# Fitting a nanobody to a mixed surface on flavodoxin

The target, a flavodoxin from the Terrabacteria group, posed a problem of mixed chemistry. Its site, built from loops and parts of helices, placed acidic and basic side chains beside nonpolar patches and exposed backbone. A binder had to cover the greasy parts without stranding the polar groups around them.

Target sequence: MNAIIVHSLSKHKRSLTIAKAFEGDVFEIKPAKTPPKWYPFQLLLYGFLTVSNKEVAYQPLDIDFKKYDHIILISPVWAGRVNAFMRTFLKEHVFHDKNVTIIGSCDGGYKHYFESFKGLIDGCNTIVDKQIYVKGVKQ

Starting nanobody: QVQLVESGGGLVQAGGSLRLSCAASGFTVSDKSMYWYRQAPGKEREWVAAIFRSDGTTEYADSVKGRFTISRDNAKNTVYLQMNSLKPEDTAVYYCYVVVRRGYWGQGTQVTVSA

Modelled complex:
Amino acid sequence: MNAIIVHSLSKHKRSLTIAKAFEGDVFEIKPAKTPPKWYPFQLLLYGFLTVSNKEVAYQPLDIDFKKYDHIILISPVWAGRVNAFMRTFLKEHVFHDKNVTIIGSCDGGYKHYFESFKGLIDGCNTIVDKQIYVKGVKQ
Amino acid sequence: QVQLVESGGGLVQAGGSLRLSCAASGFTVSDKSMYWYRQAPGKEREWVAAIFRSDGTTEYADSVKGRFTISRDNAKNTVYLQMNSLKPEDTAVYYCYVVVRRGYWGQGTQVTVSA
Repeated sequence: MNAIIVHSLSKHKRSLTIAKAFEGDVFEIKPAKTPPKWYPFQLLLYGFLTVSNKEVAYQPLDIDFKKYDHIILISPVWAGRVNAFMRTFLKEHVFHDKNVTIIGSCDGGYKHYFESFKGLIDGCNTIVDKQIYVKGVKQ
Repeated sequence: QVQLVESGGGLVQAGGSLRLSCAASGFTVSDKSMYWYRQAPGKEREWVAAIFRSDGTTEYADSVKGRFTISRDNAKNTVYLQMNSLKPEDTAVYYCYVVVRRGYWGQGTQVTVSA
């Protein structure tokens, strides 16, 4: 059984679209605080939170990890790394003995994305796949 | 075993103040981000405030910013919500929330603000 944990704030909702290609239960990480309405400011704010290693409030998720043997993490790449929402979620939700797939969605730069998950996924889990989508196209 | 017990709710007139407490057991409050939520009758539960584990910084919903303050007392293992300049719109059941591998809620404490 797959748990698909997805964050998507892009206007095209690419991470959510990628999530639909997988079988499993979908859990969406949504902001607790209403995002700024002006999109360029929203991008600046969330980029800043990502590069400054800040935590963010997100809406509660009720996930019983015992039900799943495979965790699929899908999110946009911000500033070349894991975004603040996925990062905060993983710091709070610890799971063990799972197969893990990490998927990033970006428009170009993703060089540090997979490295930035270091320390966020406990070592008793197995990273079984890494995927990147650039402008919606799997690489 | 993780438990959260809220207290300090009550009836208050508009413009008044209350301080809510969330006594925690089964974990150390300084090790976790702690959150306040509220639920008004007929509405979905909404986020109010957070105090983050990494650096103790705080964030607030726009509707309460400048009026409410989240804080913690590590010696008492307790999180507080100081609510000032209360409005009738603040009437709700207030819940403390934490993630310790899973999400845990307290039982809630009722706050009623009369006009």

Every structure here was computed, and every gain, loss or lack of change is an estimate, not a measurement. Residues are numbered sequentially along each chain, not by an antibody scheme. All edits were to the binder, and each mutant was compared with the working design, the best found up to then.

## 1. Position 50 in CDR2

The first edit was alanine 50 to lysine. The alanine had only grazed target Ala57. Predicted binding was greatly reduced, and the mutant could not be placed reliably on the target. A long, charged side chain probably lacked room where a methyl group had sat.

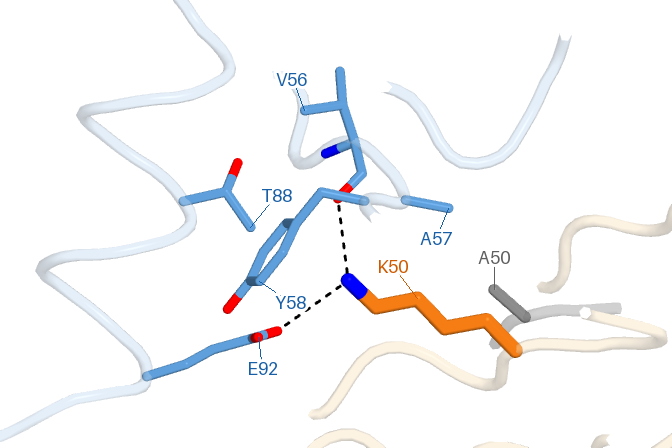
Alanine 50 (gray, old) to lysine (orange, new), with target residues including Val56, Ala57 and Tyr58 in blue. The close-ups each come from a single predicted structure, whose polar contacts are dashed; the text goes by what most predictions agree on, which may be fewer bonds.

## 2. Position 52 in CDR2

Phenylalanine 52, which lay against target Glu55, Val56 and Ala57, was changed to tryptophan. Predicted binding was essentially unchanged, so the edit was not kept. The larger ring covered the same residues, suggesting that either aromatic would serve. Elsewhere, binder Thr57 gained a hydrogen bond to target Lys54, while binder Tyr35 lost touch with target Ala57 and binder Asp62 with target Lys33.

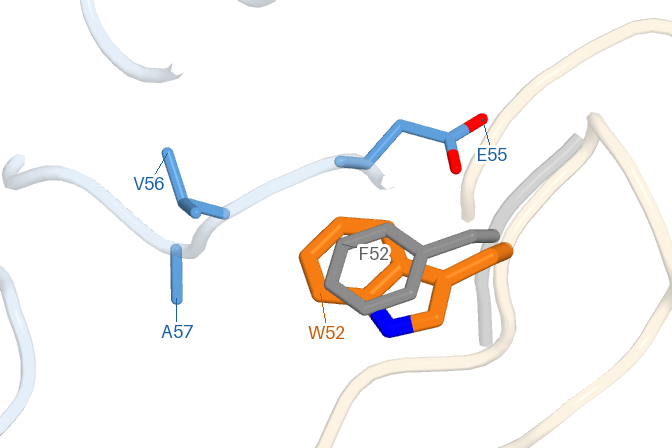
Phenylalanine 52 to tryptophan, beside target Glu55, Val56 and Ala57.

## 3. Position 52 in CDR2

This mutant changed phenylalanine 52 to glutamate, replacing the ring that rested on target residues 55 to 57. It was predicted to bind much worse, and no dependable binding geometry emerged. The edit likely gave up nonpolar packing while bringing a negative charge close to target Glu55.

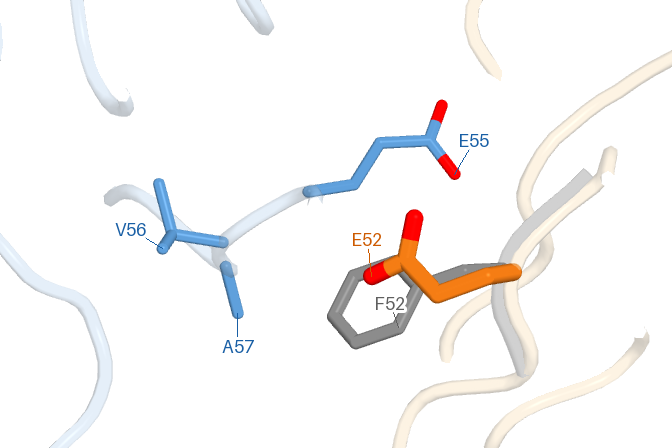
Phenylalanine 52 to glutamate, overlaid on the working design's pose near target Glu55, Val56 and Ala57.

## 4. Positions 35, 52 and 54

Three edits came together: tyrosine 35 to phenylalanine, phenylalanine 52 to methionine and serine 54 to threonine. The tyrosine had touched target Ala57 and Glu92, hydrogen-bonding to the latter. The phenylalanine had covered target residues 55 to 57, and the serine had hydrogen-bonded to Glu55.

The set was predicted to destabilize the complex severely, leaving its arrangement uncertain. Losing the tyrosine hydroxyl or the ring at 52 could have mattered, but no single edit could be blamed.

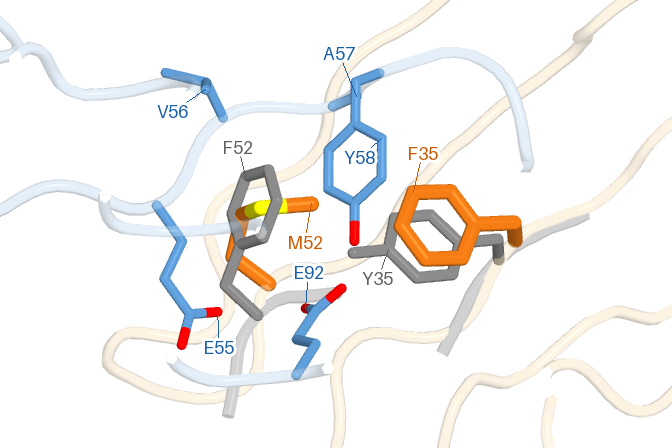
Phenylalanine 52 to methionine and tyrosine 35 to phenylalanine, with target Glu55 to Tyr58 and Glu92.

## 5. Position 54 in CDR2

The edit was serine 54 to lysine. Both the serine's backbone and its side chain had hydrogen-bonded to target Glu55. Predicted binding stayed about level, and serine was retained.

The lysine kept the backbone bond, lay against Glu55 and bonded to the backbone of target Asn53, but approached the like charge of target Lys91. Binder Arg53 traded its bond to the Lys91 backbone for a salt bridge with Glu55. These gains and losses may have cancelled.

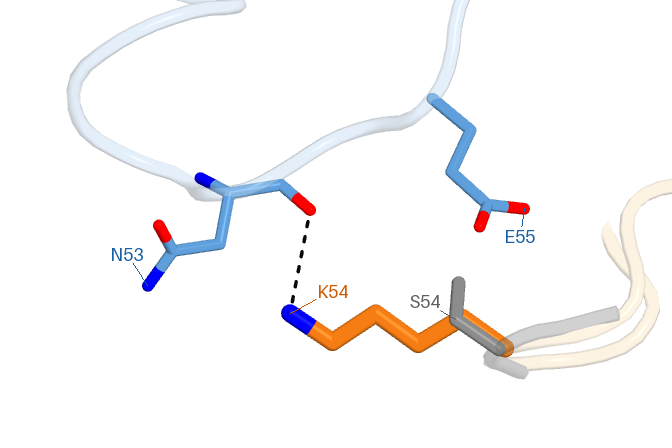
Serine 54 to lysine, with target Asn53 and Glu55.

## 6. Position 35 in CDR1

Tyrosine 35, which contacted target Ala57 and hydrogen-bonded to Glu92, was changed to tryptophan. Predicted binding fell sharply, with no trustworthy model of the complex. The indole was probably too bulky here, and it had no hydroxyl to offer Glu92.

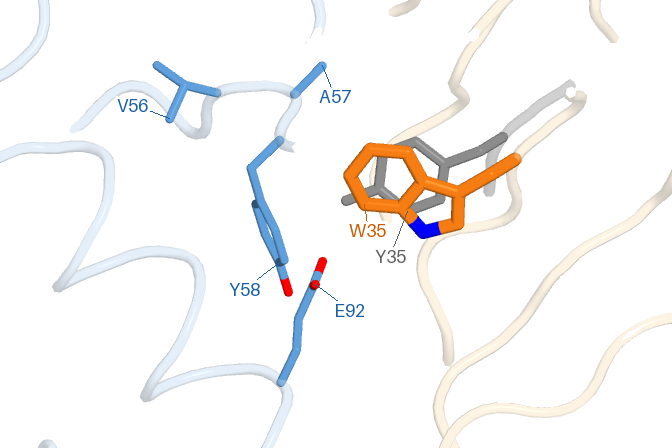
Tyrosine 35 to tryptophan, among target Val56, Ala57, Tyr58 and Glu92.

## 7. Position 52 in CDR2

Changing phenylalanine 52 to lysine put a positive charge in place of the ring on target Glu55, Val56 and Ala57. The mutant was predicted to bind far worse and found no convincing orientation. Since both charges had fared badly and tryptophan had been tolerated, this patch seemed to need a broad nonpolar face more than a partner for Glu55.

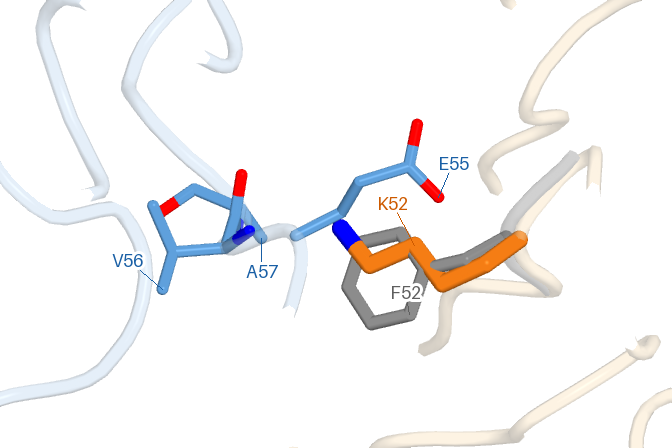
Phenylalanine 52 to lysine, overlaid on the working design's pose near target Glu55, Val56 and Ala57.

## 8. Position 59 in CDR2

The edit of glutamate 59 to glutamine neutralized a residue that had formed a salt bridge with target Lys33. It made little difference to predicted binding and was set aside. The glutamine instead hydrogen-bonded to the backbone of target Glu55, perhaps making up for the lost ion pair.

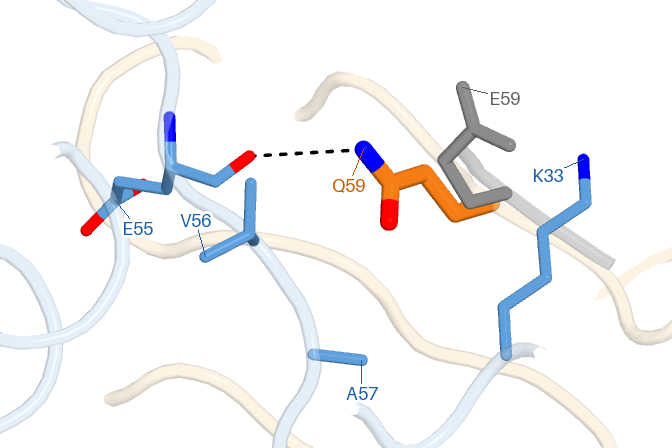
Glutamate 59 to glutamine, with target Lys33 and Glu55 to Ala57.

## 9. Positions 35, 52 and 97

This mutant combined tyrosine 35 to asparagine, phenylalanine 52 to aspartate and tyrosine 97 to phenylalanine. The old rings had touched, respectively, target Ala57 and Glu92, residues 55 to 57, and Pro60.

Predicted binding was greatly reduced, and the nanobody's position could not be established. A charge at 52 may have been enough, given the earlier mutants, but the three effects were not separable.

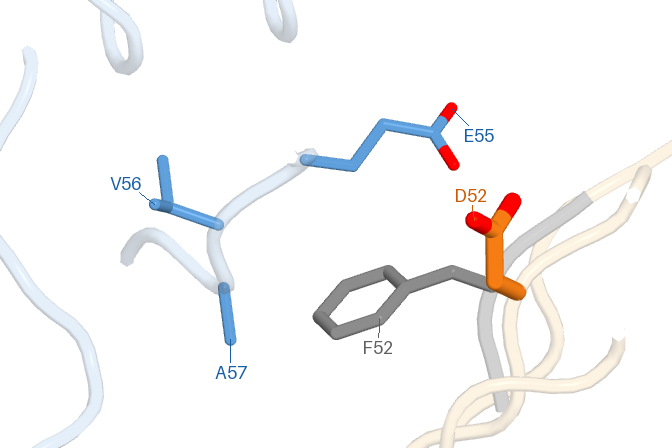
Phenylalanine 52 to aspartate, overlaid on the working design's pose near target Glu55, Val56 and Ala57.

## 10. Position 101 in CDR3

Arginine 101 was changed to threonine. The arginine had only brushed target Phe65, Glu92, His93 and Val94. The edit was predicted to stabilize the complex, and this mutant became the working design.

The threonine made no consistent target contact in this model, so contacts did not explain the gain. Removing a long, flexible side chain that lacked a firm partner may have helped the loop settle.

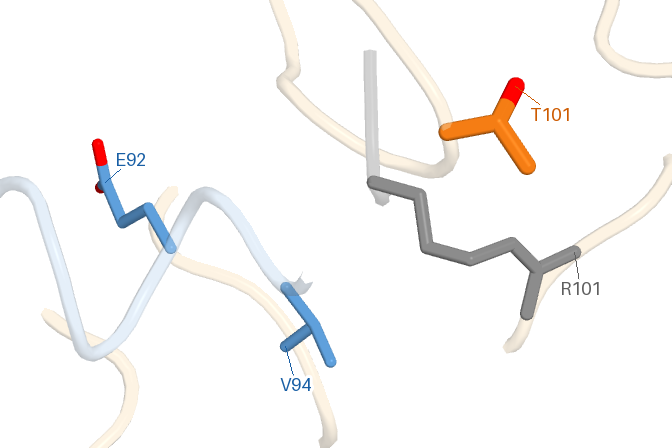
Arginine 101 to threonine, near target Glu92 and Val94.

## 11. Positions 54, 100 and 102

The edits were serine 54 to asparagine, valine 100 to aspartate and arginine 102 to tyrosine. The serine had bonded to target Glu55, the valine had grazed Glu92, and the arginine had paired with target Asp62. Predicted binding was improved, and all three were carried forward.

Binder Tyr102 settled against target Ile63 and Phe65, whereas Asn54 held no lasting contact and Asp100 only skimmed Glu92. Binder Ser33 moved its hydrogen bond from Glu92 to Glu55, binder Arg53 gained packing and a salt bridge with Glu55, and binder Asp55 no longer crowded that acid. Either the new nonpolar contact or this rearrangement could have helped.

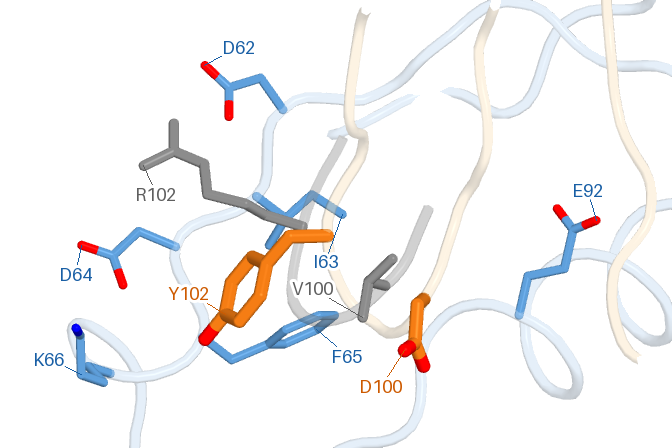
Arginine 102 to tyrosine and valine 100 to aspartate, with target Asp62 to Lys66 and Glu92.

## 12. Positions 33, 55 and 101

This mutant carried serine 33 to arginine, aspartate 55 to tryptophan and threonine 101 to methionine. The serine had bonded to target Glu55, and the aspartate had paired with target Lys54. In the working design, the threonine now rested on target Phe65 and made hydrogen bonds involving backbone with Glu92, His93 and Val94.

The edits were predicted to destabilize the complex badly, and no credible docking remained. Each enlarged a side chain and disturbed polar contacts, so the cause stayed unresolved.

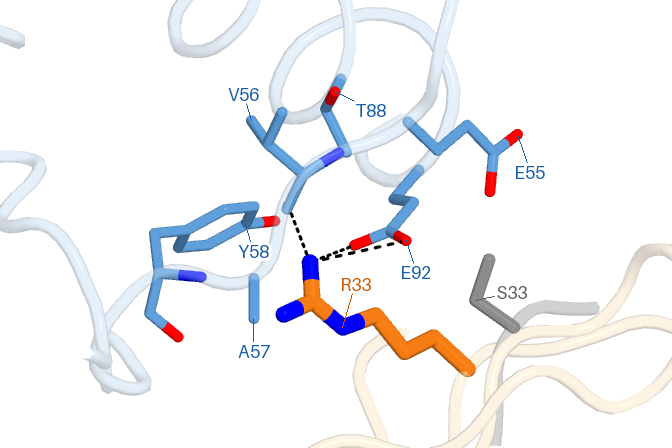
Serine 33 to arginine, with target Glu55 to Tyr58, Thr88 and Glu92.

## 13. Position 102 in CDR3

The edit of tyrosine 102 to arginine restored the original residue, removing the ring from target Ile63 and Phe65. The mutant was predicted to bind worse, so tyrosine stayed.

The arginine formed salt bridges with target Asp62 and Asp64 and lay against the latter, while binder Glu59 lost its pairing with target Lys33. This reversal supported a contribution from Tyr102 to the earlier gain. Covering nonpolar surface was probably worth more than ion pairs competing with water.

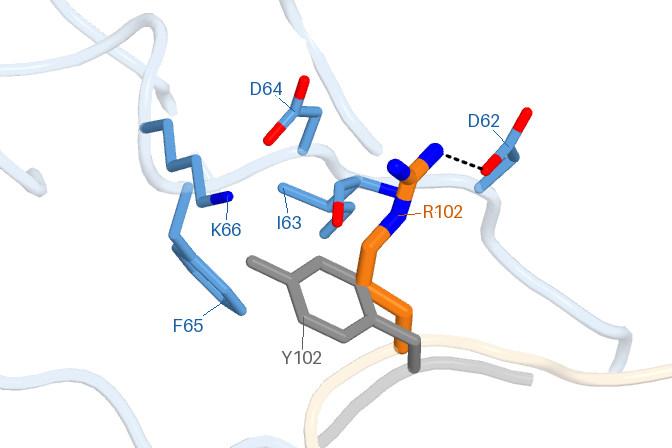
Tyrosine 102 to arginine, beside target Asp62 to Lys66.

## 14. Position 33 in CDR1

Serine 33, hydrogen-bonded to target Glu55, was changed to asparagine. Predicted binding was improved, and the edit joined the working design.

The asparagine bonded to both target Glu55 and Glu92, where serine had reached one at a time. That bridge apparently outweighed the contacts lost between binder Phe52 and target Ala57, binder Arg53 and target Lys91, and binder Asp62 and target Lys33.

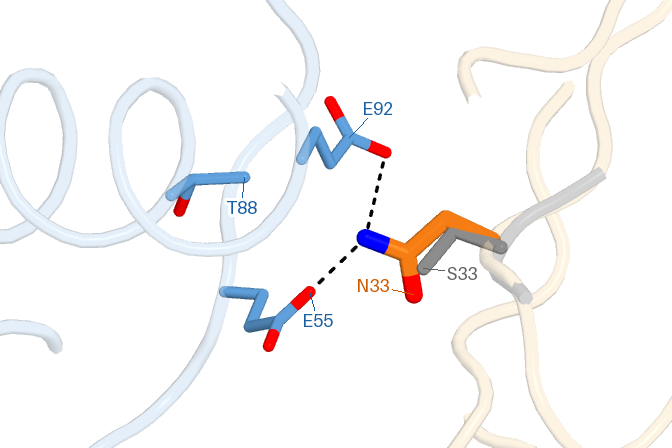
Serine 33 to asparagine, with target Glu55, Thr88 and Glu92.

## 15. Position 28 in CDR1

The edit was threonine 28 to isoleucine, at a position with no persistent target contact. Predicted binding was about the same, and the edit was dropped. The isoleucine also stayed clear of the target, which likely explained the indifference.

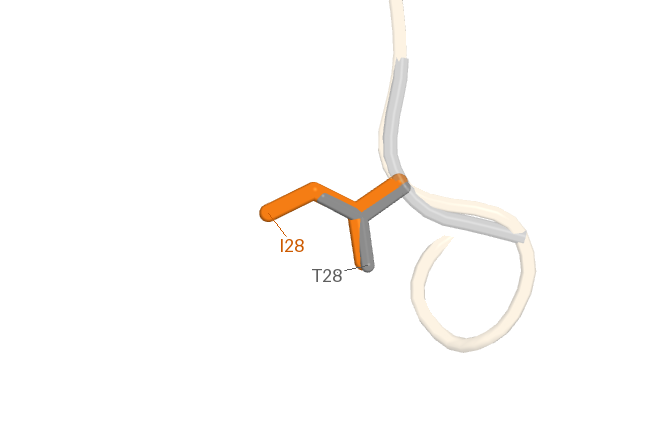
Threonine 28 to isoleucine, with no target residue near enough to draw.

## The resulting design

The best design was mutant 14, carrying Asn33, Asn54, Asp100, Thr101 and Tyr102. It was predicted to bind far better than the starting nanobody, with a confidently modelled interface.

Final sequence: QVQLVESGGGLVQAGGSLRLSCAASGFTVSDKNMYWYRQAPGKEREWVAAIFRNDGTTEYADSVKGRFTISRDNAKNTVYLQMNSLKPEDTAVYYCYVVDTYGYWGQGTQVTVSA

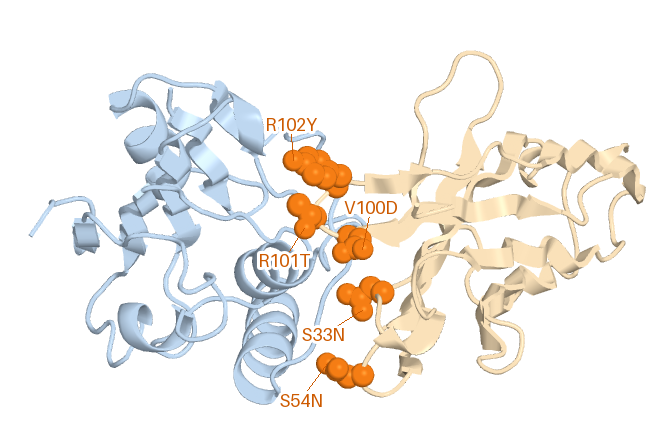
The final complex, with the target pale blue, the binder pale orange and changed side chains as orange spheres.

## What this target wants

The predictions favored aromatic side chains on the nonpolar patches: phenylalanine or tryptophan at binder position 52, over target Glu55 and Val56, and tyrosine at 102, over Ile63 and Phe65. Binder Tyr37, Tyr97 and Trp105 surrounded target Pro60, and binder Trp47 covered target Ala32, Lys33 and Ala57, though none of these was tested alone.

The target's Glu55 and Glu92 were best served by well-placed hydrogen-bond donors, with binder Asn33 bridging both and Tyr35 bonding to Glu92. Compact threonine suited position 101, beside target Phe65 and the backbone of Glu92 and Val94. Salt bridges from binder Arg53, Asp55 and Glu59 completed the interface, although the last was replaceable.

The predictions argued against lysine at 50, either charge at 52, tryptophan at 35, and arginine at 101 or 102. A nearby opposite charge on the target was not, on its own, a good reason to choose a charged side chain.